# Side-chain changes at an antibody interface with antibiotic biosynthesis monooxygenase

Target, antibiotic biosynthesis monooxygenase (possibly a single domain): MKKLGLLITVKAKKEKGDDVKAFLSNAVNLAREEKETITWYSFQIDESTFGIFDTFEDESGREAHLNGKIAKELMENAPELLAEEPSIKKIDVMSSK

Starting antibody Fv: VH: EVQLVESGGGLVQPGGSLRLSCAASEFFGPFSRDSWVRQAPGKGLEWVSVILGSDNTRYADSVKGRFTISRDSSKNTLYLQMNSLRAEDTAVYYCARYDWVDNDDYWGQGTLVTVSS VL: DIQMTQPPSPLFASVGDRVTITCRASQSIGNLLAWYQQKPGKAPKLLIYKASNLQSGVPSRFSGSGSETEFTLTISSLQPDDFATYYCQQNKRYPYTFGQGTKVEIK

Backbone model:
Amino acid sequence: MKKLGLLITVKAKKEKGDDVKAFLSNAVNLAREEKETITWYSFQIDESTFGIFDTFEDESGREAHLNGKIAKELMENAPELLAEEPSIKKIDVMSSK
Amino acid sequence: EVQLVESGGGLVQPGGSLRLSCAASEFFGPFSRDSWVRQAPGKGLEWVSVILGSDNTRYADSVKGRFTISRDSSKNTLYLQMNSLRAEDTAVYYCARYDWVDNDDYWGQGTLVTVSS
Amino acid sequence: DIQMTQPPSPLFASVGDRVTITCRASQSIGNLLAWYQQKPGKAPKLLIYKASNLQSGVPSRFSGSGSETEFTLTISSLQPDDFATYYCQQNKRYPYTFGQGTKVEIK
């Protein structure tokens, strides 16, 4: 069965990396409430670069996530926490285990 | 595809008020921004205001305190309330939406505001 | 505010020319620069985002380069459809200011 995904990447402002890390670490609690989100990972690439990778069965689930509480709260805090606008890419999942 | 249509432009006297509307064919999302950009006759583009999907707003110094950006999500409509209008506010006003998900950029056709005695 | 400076208009060119338009920021903006094309009576159209990424549907003759404070839009072989005004805009810090525009006119 073909799954859909999102890859979200954010850049923290200088000295805000720990705040972004805390936000993303706690966001899993909101992700667990999203019934159409199949998998959800938050990650850190370096001291200022973080992201989310998640998967959905269909477009309906992906749209629900894009308009969900995590997205809203991230963007409410973006002016204080993020150095630039987020990068968001829609993904077709080719394979997984 | 998002379609944006401005309305509400017209002739107004200095000190007057006008409300611009921008009807959108798609819902507002958290990962987008809606902006007003204006262009005085024969001049370049000037950023005026933005509202984020989170409802955070920002304004250019030239309009701060006089203009208010807002939206009504139930009507998919963006507004610009313009008070204390001045001659230098004369311009075509565009609404624009940038959606970060696919880097989609949408603009309306513009609506002309003329501030003159 | 971050000021964006473009060369004076007009820039005269012929079909087939390589056209280069520059944009200078008053302070570093990383790669957070967009290029727009505007024709008379029309809304602007996004060509390039984040300095070098070509927008979907934009011809490959358009390219962007630069970082920090100096940026370039290049049209490798000017076509009749490319006579227009080009604006840079920084997306680093509000207000997201535009350059004053560079009009490309037929020589």

The site comprised a helical stretch of the target from Leu66 to Glu80, a loop bearing Glu84, Glu85 and Pro86, and the strand residues Ile8, Ile88 and Lys90. Antibody residues are labelled heavy or light and numbered sequentially along each chain; unlabelled residues belong to the target. All structures and outcomes here were predicted by computation, and none was measured. Each step was compared with the parent sequence, the best design up to that point.

## The light chain and neighbouring heavy loops

The first step changed light Leu32 (CDR-L1), which lay against target Glu84, and light Lys92 (CDR-L3), which grazed Ala83, both to Arg. The variant was predicted to bind far less avidly than the parent sequence. No reliable pose emerged, so contacts could not explain why arginines fared poorly beside an acidic loop.

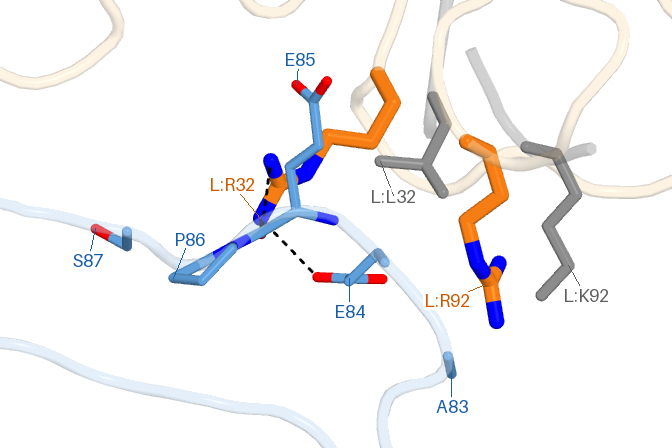
Light Leu32 to Arg and Lys92 to Arg near target Ala83, Glu84 and Glu85, with old side chains gray, new ones orange and target residues blue. Each close-up shows one of several predicted models, with close polar atoms joined by dashes; the description keeps to bonds found in a majority of the models.

Next, light Leu32 to Ser accompanied heavy Pro30 to Asp, replacing a CDR-H1 proline that rested on Asn67, Ala71 and Lys72. The pair was a large setback for predicted binding. The pose was again uncertain, although either loss of nonpolar surface might have contributed.

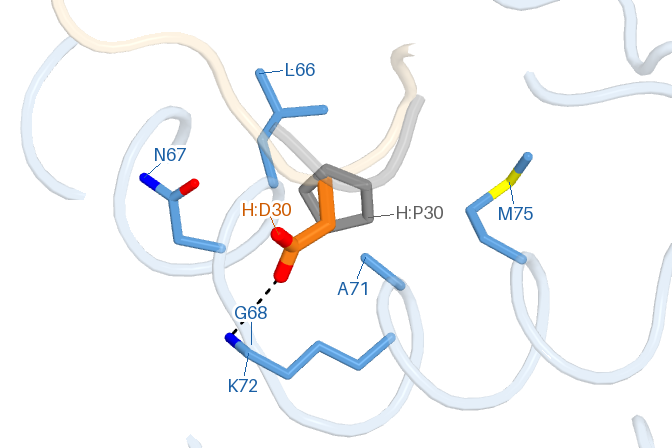
Heavy Pro30 to Asp near target Asn67, Ala71 and Lys72.

Light Leu32 to Tyr was then combined with light Lys50 to Leu, at a CDR-L2 position that brushed Ser87. Computed affinity came out behind the parent sequence. The tyrosine hydrogen-bonded to Glu84 and the Glu85 backbone, while the new leucine made no lasting contact. Removing a positive charge near the acidic loop may have outweighed those bonds.

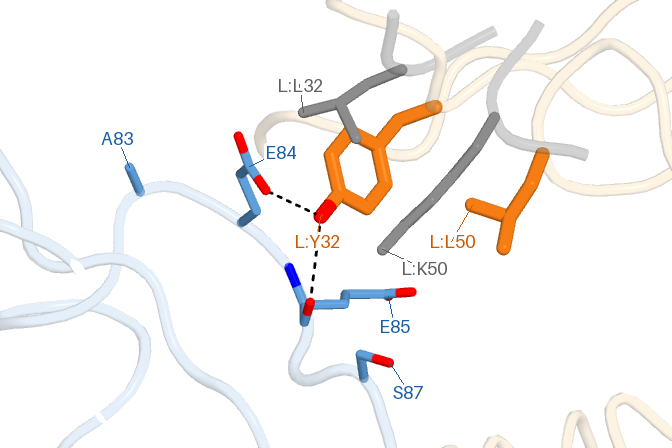
Light Leu32 to Tyr and Lys50 to Leu near target Glu84, Glu85 and Ser87.

Heavy Val101 to Leu altered a CDR-H3 residue nestled against Leu66, Ile88 and Lys90. Predicted binding fell sharply. No dependable pose was found, but the longer side chain plausibly overfilled a space suited to valine.

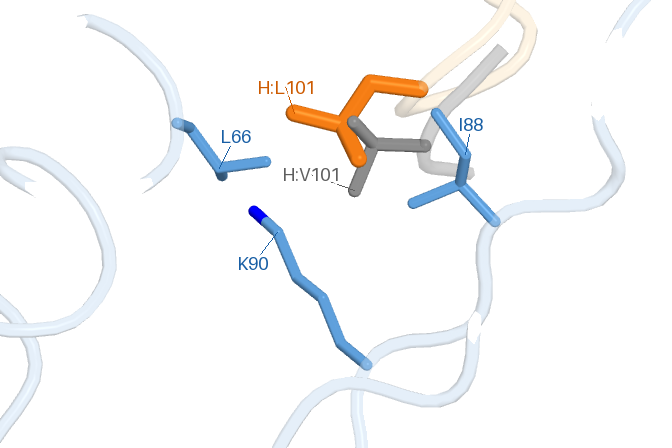
Heavy Val101 to Leu beside target Leu66, Ile88 and Lys90.

In the framework, light Tyr49, which only skimmed Lys89, was changed to Arg. The modelled outcome was essentially no change in binding. The arginine found no steady partner, suggesting that the tyrosine had contributed little.

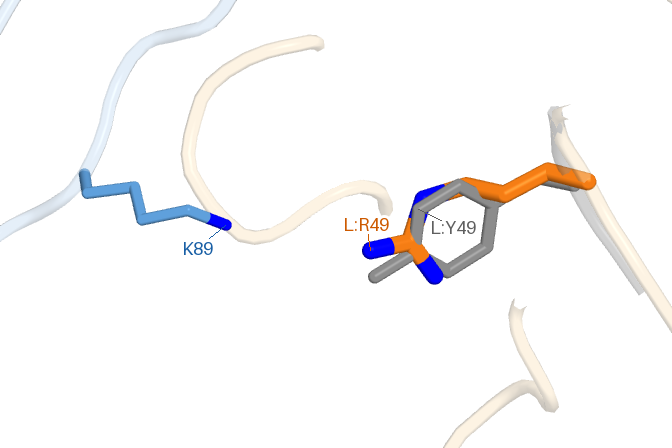
Light Tyr49 to Arg near target Lys89.

The following step paired heavy Asn56 to Leu with heavy Asp102 to Gln. The CDR-H2 asparagine had bonded to the Glu76 backbone and touched Pro79; the CDR-H3 aspartate had grazed Ile88 and Lys90. This variant was expected to bind less avidly. Its pose was unresolved, though leucine could not have supplied the side-chain hydrogen bond.

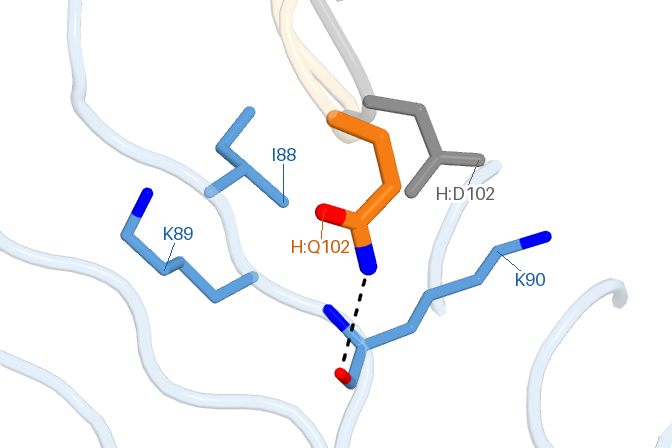
Heavy Asp102 to Gln near target Ile88, Lys89 and Lys90.

Light Tyr49 to Lys revisited the marginal contact with Lys89 and was roughly neutral for predicted binding. The lysine formed a salt bridge with Glu85, but heavy Arg33 lost its packing against that glutamate, perhaps cancelling the gain.

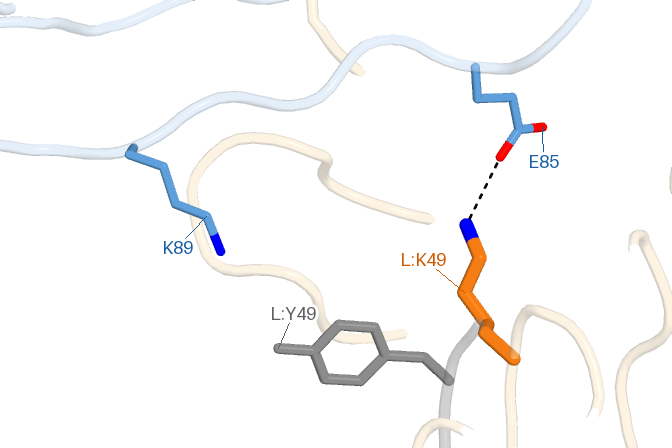
Light Tyr49 to Lys with target Glu85 and Lys89.

Light Lys92 to Asn replaced the side chain that grazed Ala83. Modelled affinity fell behind the parent sequence. The asparagine made no stable contact, and heavy Phe31 lost Ile8, although heavy Asp102 and light Tyr49 gained hydrogen bonds to the Lys90 backbone and Lys89, respectively. The contacts gave no clear explanation.

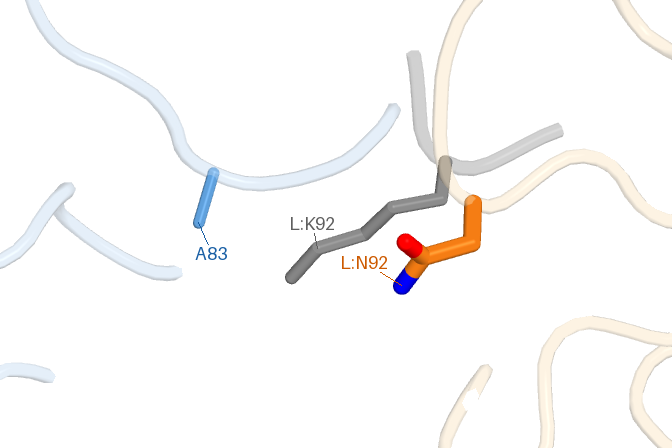
Light Lys92 to Asn near target Ala83.

## The target helix and its flanking loop

In CDR-H2, heavy Leu52 to Tyr was made together with heavy Ser54 to Glu. The leucine had lacked a steady contact, and the serine had scarcely reached Glu76. Predicted binding rose greatly, and this variant became the parent sequence. The tyrosine settled against Pro79, and the glutamate's backbone bonded to Glu76 despite their like charges. Heavy Phe31 gained Pro86, and heavy Asn56 bonded to the Met75 backbone. The loop probably sat more snugly, though neither change could be credited alone.

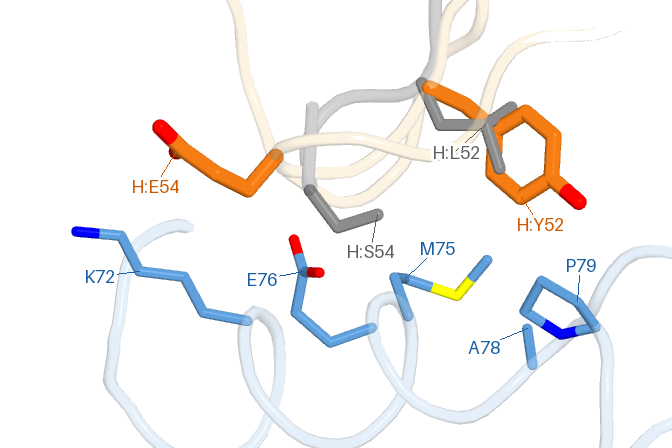
Heavy Leu52 to Tyr and Ser54 to Glu beside target Met75, Glu76 and Pro79.

Light Tyr94, a CDR-L3 residue in faint contact with Glu85, was next changed to Lys. The computed outcome was a decline in binding. The lysine never steadily engaged the target, and heavy Phe31 lost Pro86; the ring may have helped to support the interface.

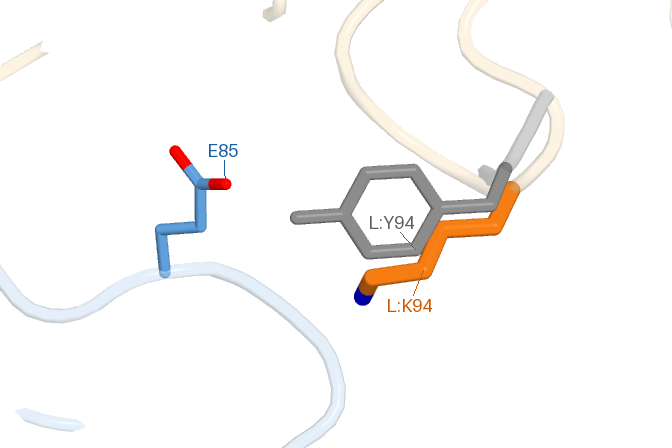
Light Tyr94 to Lys near target Glu85.

Heavy Asn56 to Ser and heavy Asp102 to Glu followed. The asparagine had held the Met75 backbone and Pro79, while the aspartate still brushed Ile88 and Lys90. The variant was predicted to bind far less avidly. The glutamate bonded to the Lys90 backbone, but the serine, perhaps too short, lost contact. Heavy Phe31 also left Pro86, and heavy Val101 left Leu66.

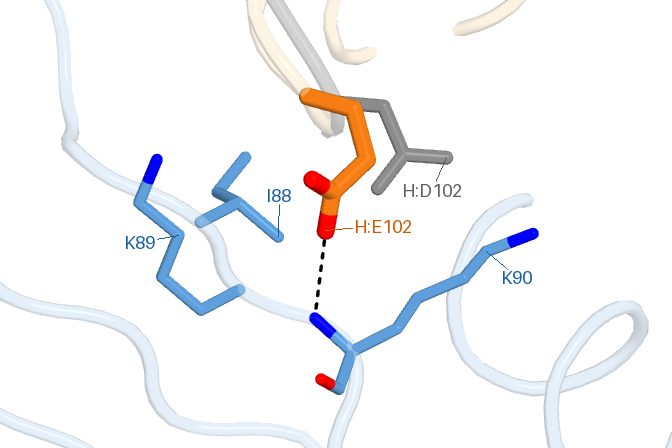
Heavy Asp102 to Glu near target Ile88, Lys89 and Lys90.

In CDR-H1, heavy Gly29 to Gln and heavy Pro30 to Met replaced a glycine barely reaching Asn67 and the proline on Asn67, Ala71 and Lys72. Together they were about neutral for modelled binding. The glutamine bonded to Glu63 and Asn67, and the methionine covered Ala71, Lys72 and Met75. These gains were possibly offset as heavy Phe31 lost Pro86 and heavy Val101 lost Leu66.

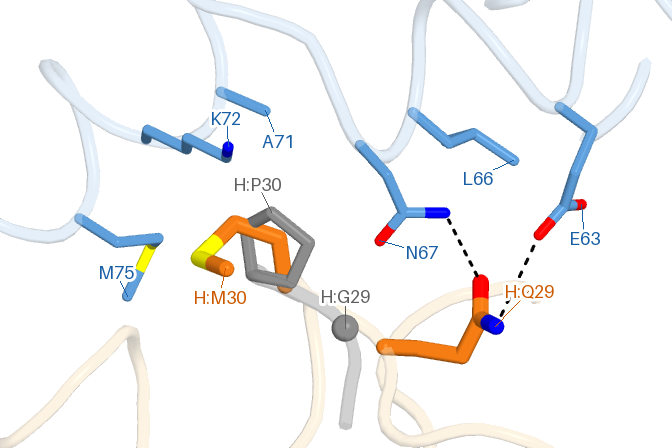
Heavy Gly29 to Gln and Pro30 to Met near target Glu63, Asn67, Ala71, Lys72 and Met75.

Heavy Glu54 to Trp removed the acid beside Glu76, at the position whose backbone bonded to it. Predicted affinity came out behind the parent sequence. The indole lay on Lys72 and Glu76, but the backbone bond vanished. Heavy Pro30 traded Lys72 for Met75, and heavy Phe31 and Arg33 lost packing, suggesting that the bulk disturbed neighbouring residues.

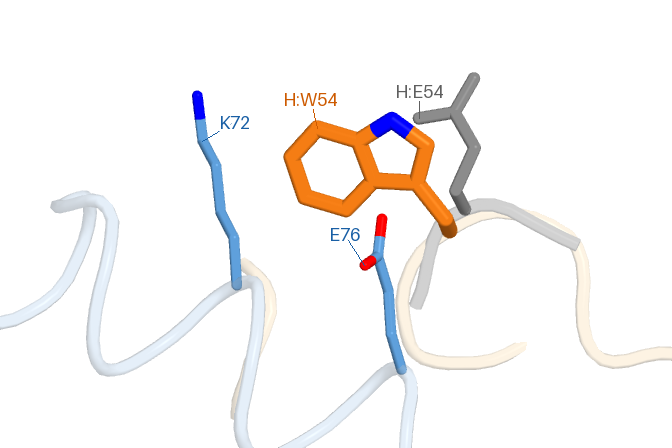
Heavy Glu54 to Trp beside target Lys72 and Glu76.

## CDR-H3 and CDR-H2

Heavy Trp100 to Phe altered the CDR-H3 ring that lay against Met75, Glu85 and Pro86 and hydrogen-bonded to Glu85. Computed binding went up, and the change was carried forward. Phenylalanine kept that packing and reached Ile88. Heavy Tyr52 now touched Met75 and took over the bond to Glu85, so the smaller ring may have made room for it.

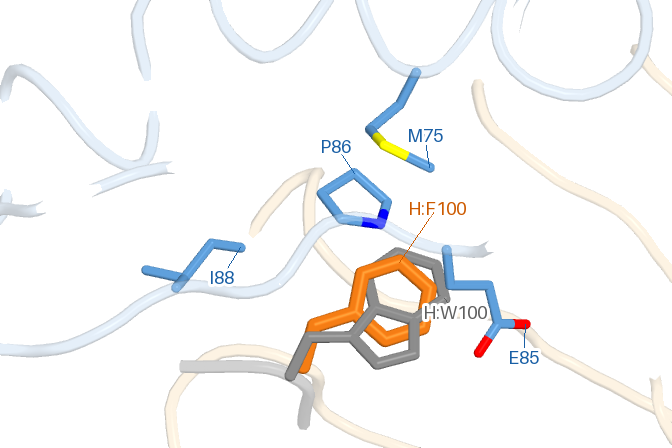
Heavy Trp100 to Phe among target Met75, Glu85, Pro86 and Ile88.

Heavy Asp55, a CDR-H2 acid lying close to Glu76, was changed to Ser. The predicted outcome was an improvement in binding, and the serine joined the parent sequence. It bonded to Glu76 through both backbone and hydroxyl, apparently replacing repulsion with attraction.

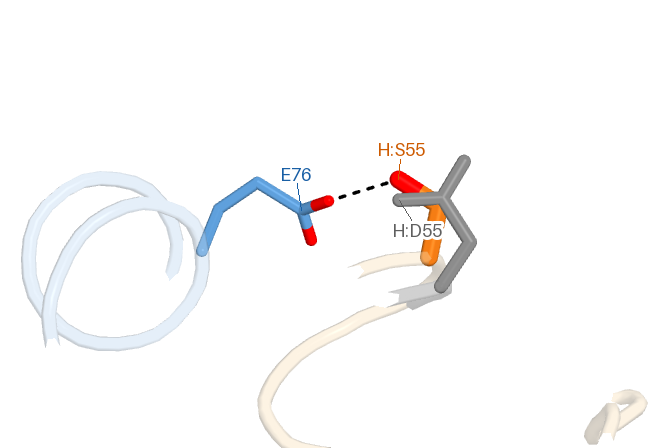
Heavy Asp55 to Ser beside target Glu76.

Heavy Asn56 to Tyr was then paired with heavy Asp102 to Trp. The asparagine had touched Pro79 and bonded to Glu80 and the Glu76 backbone; the aspartate had only skimmed Lys90. The variant was expected to bind far less avidly. The tyrosine rested on Pro79 and Glu80 and the tryptophan on Lys90, but this packing seemingly could not repay the lost hydrogen bonds.

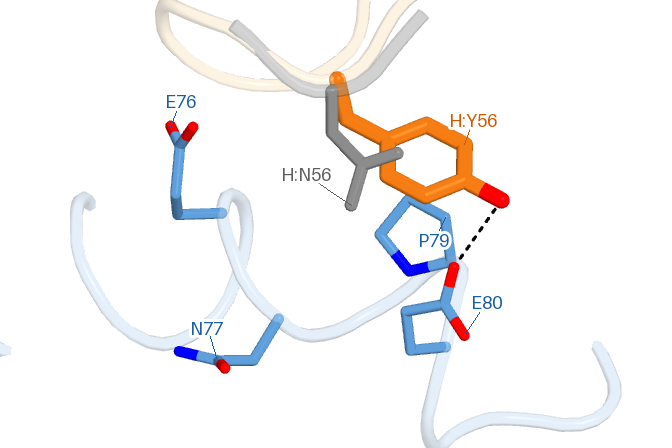
Heavy Asn56 to Tyr near target Glu76, Pro79 and Glu80.

Heavy Glu54 to Ile again altered the residue whose backbone bonded to Glu76. It was a setback for predicted binding. That bond survived, but heavy Asn56 lost its bonds to Glu76 and Glu80, and heavy Tyr52 left Met75. Like tryptophan, this hydrophobic residue may have unsettled its neighbours.

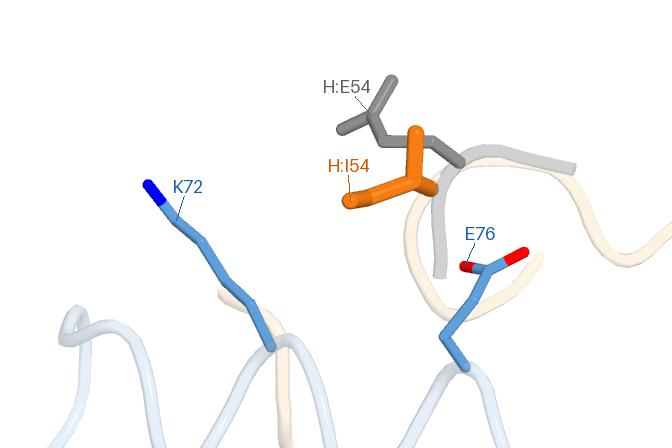
Heavy Glu54 to Ile near target Lys72 and Glu76.

## The complete interface

The best design carried heavy Leu52 to Tyr, Ser54 to Glu, Asp55 to Ser and Trp100 to Phe. It was predicted to bind far better than the starting antibody, with a confidently modelled interface.

Final sequence: VH: EVQLVESGGGLVQPGGSLRLSCAASEFFGPFSRDSWVRQAPGKGLEWVSVIYGESNTRYADSVKGRFTISRDSSKNTLYLQMNSLRAEDTAVYYCARYDFVDNDDYWGQGTLVTVSS VL: DIQMTQPPSPLFASVGDRVTITCRASQSIGNLLAWYQQKPGKAPKLLIYKASNLQSGVPSRFSGSGSETEFTLTISSLQPDDFATYYCQQNKRYPYTFGQGTKVEIK

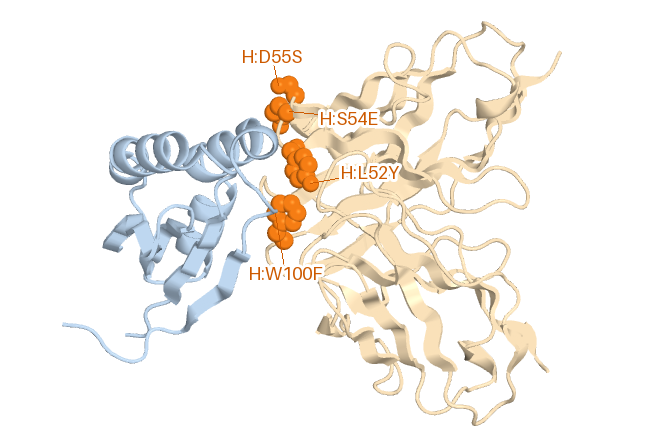
The final complex, with the target pale blue, the binder pale orange and side chains differing from the start as orange spheres.

The predictions favoured a nonpolar centre of closely fitted side chains. Heavy Phe31 covered the patch around target Ile8, Leu66, Leu74 and Ile88, heavy Val101 met Leu66 and Ile88, and heavy Phe100 and Tyr52 shared Met75 and Glu85. Heavy Pro30 and light Leu32 packed at the edges.

Around this centre, the target's glutamates favoured hydrogen-bond donors and well-placed positive charges: heavy Ser55 and the heavy Glu54 backbone for Glu76, heavy Asn56 and Arg58 for Glu80, and heavy Arg33 and Tyr52 for Glu85.

The predictions argued against larger side chains at heavy 100 and 101, an acid at heavy 55, hydrophobic residues at heavy 54, and replacement of light Lys92 or Tyr94. Heavy Asn56 also seemed worth keeping, although it was only ever changed alongside heavy Asp102. New contacts were not favoured when established ones were lost in exchange.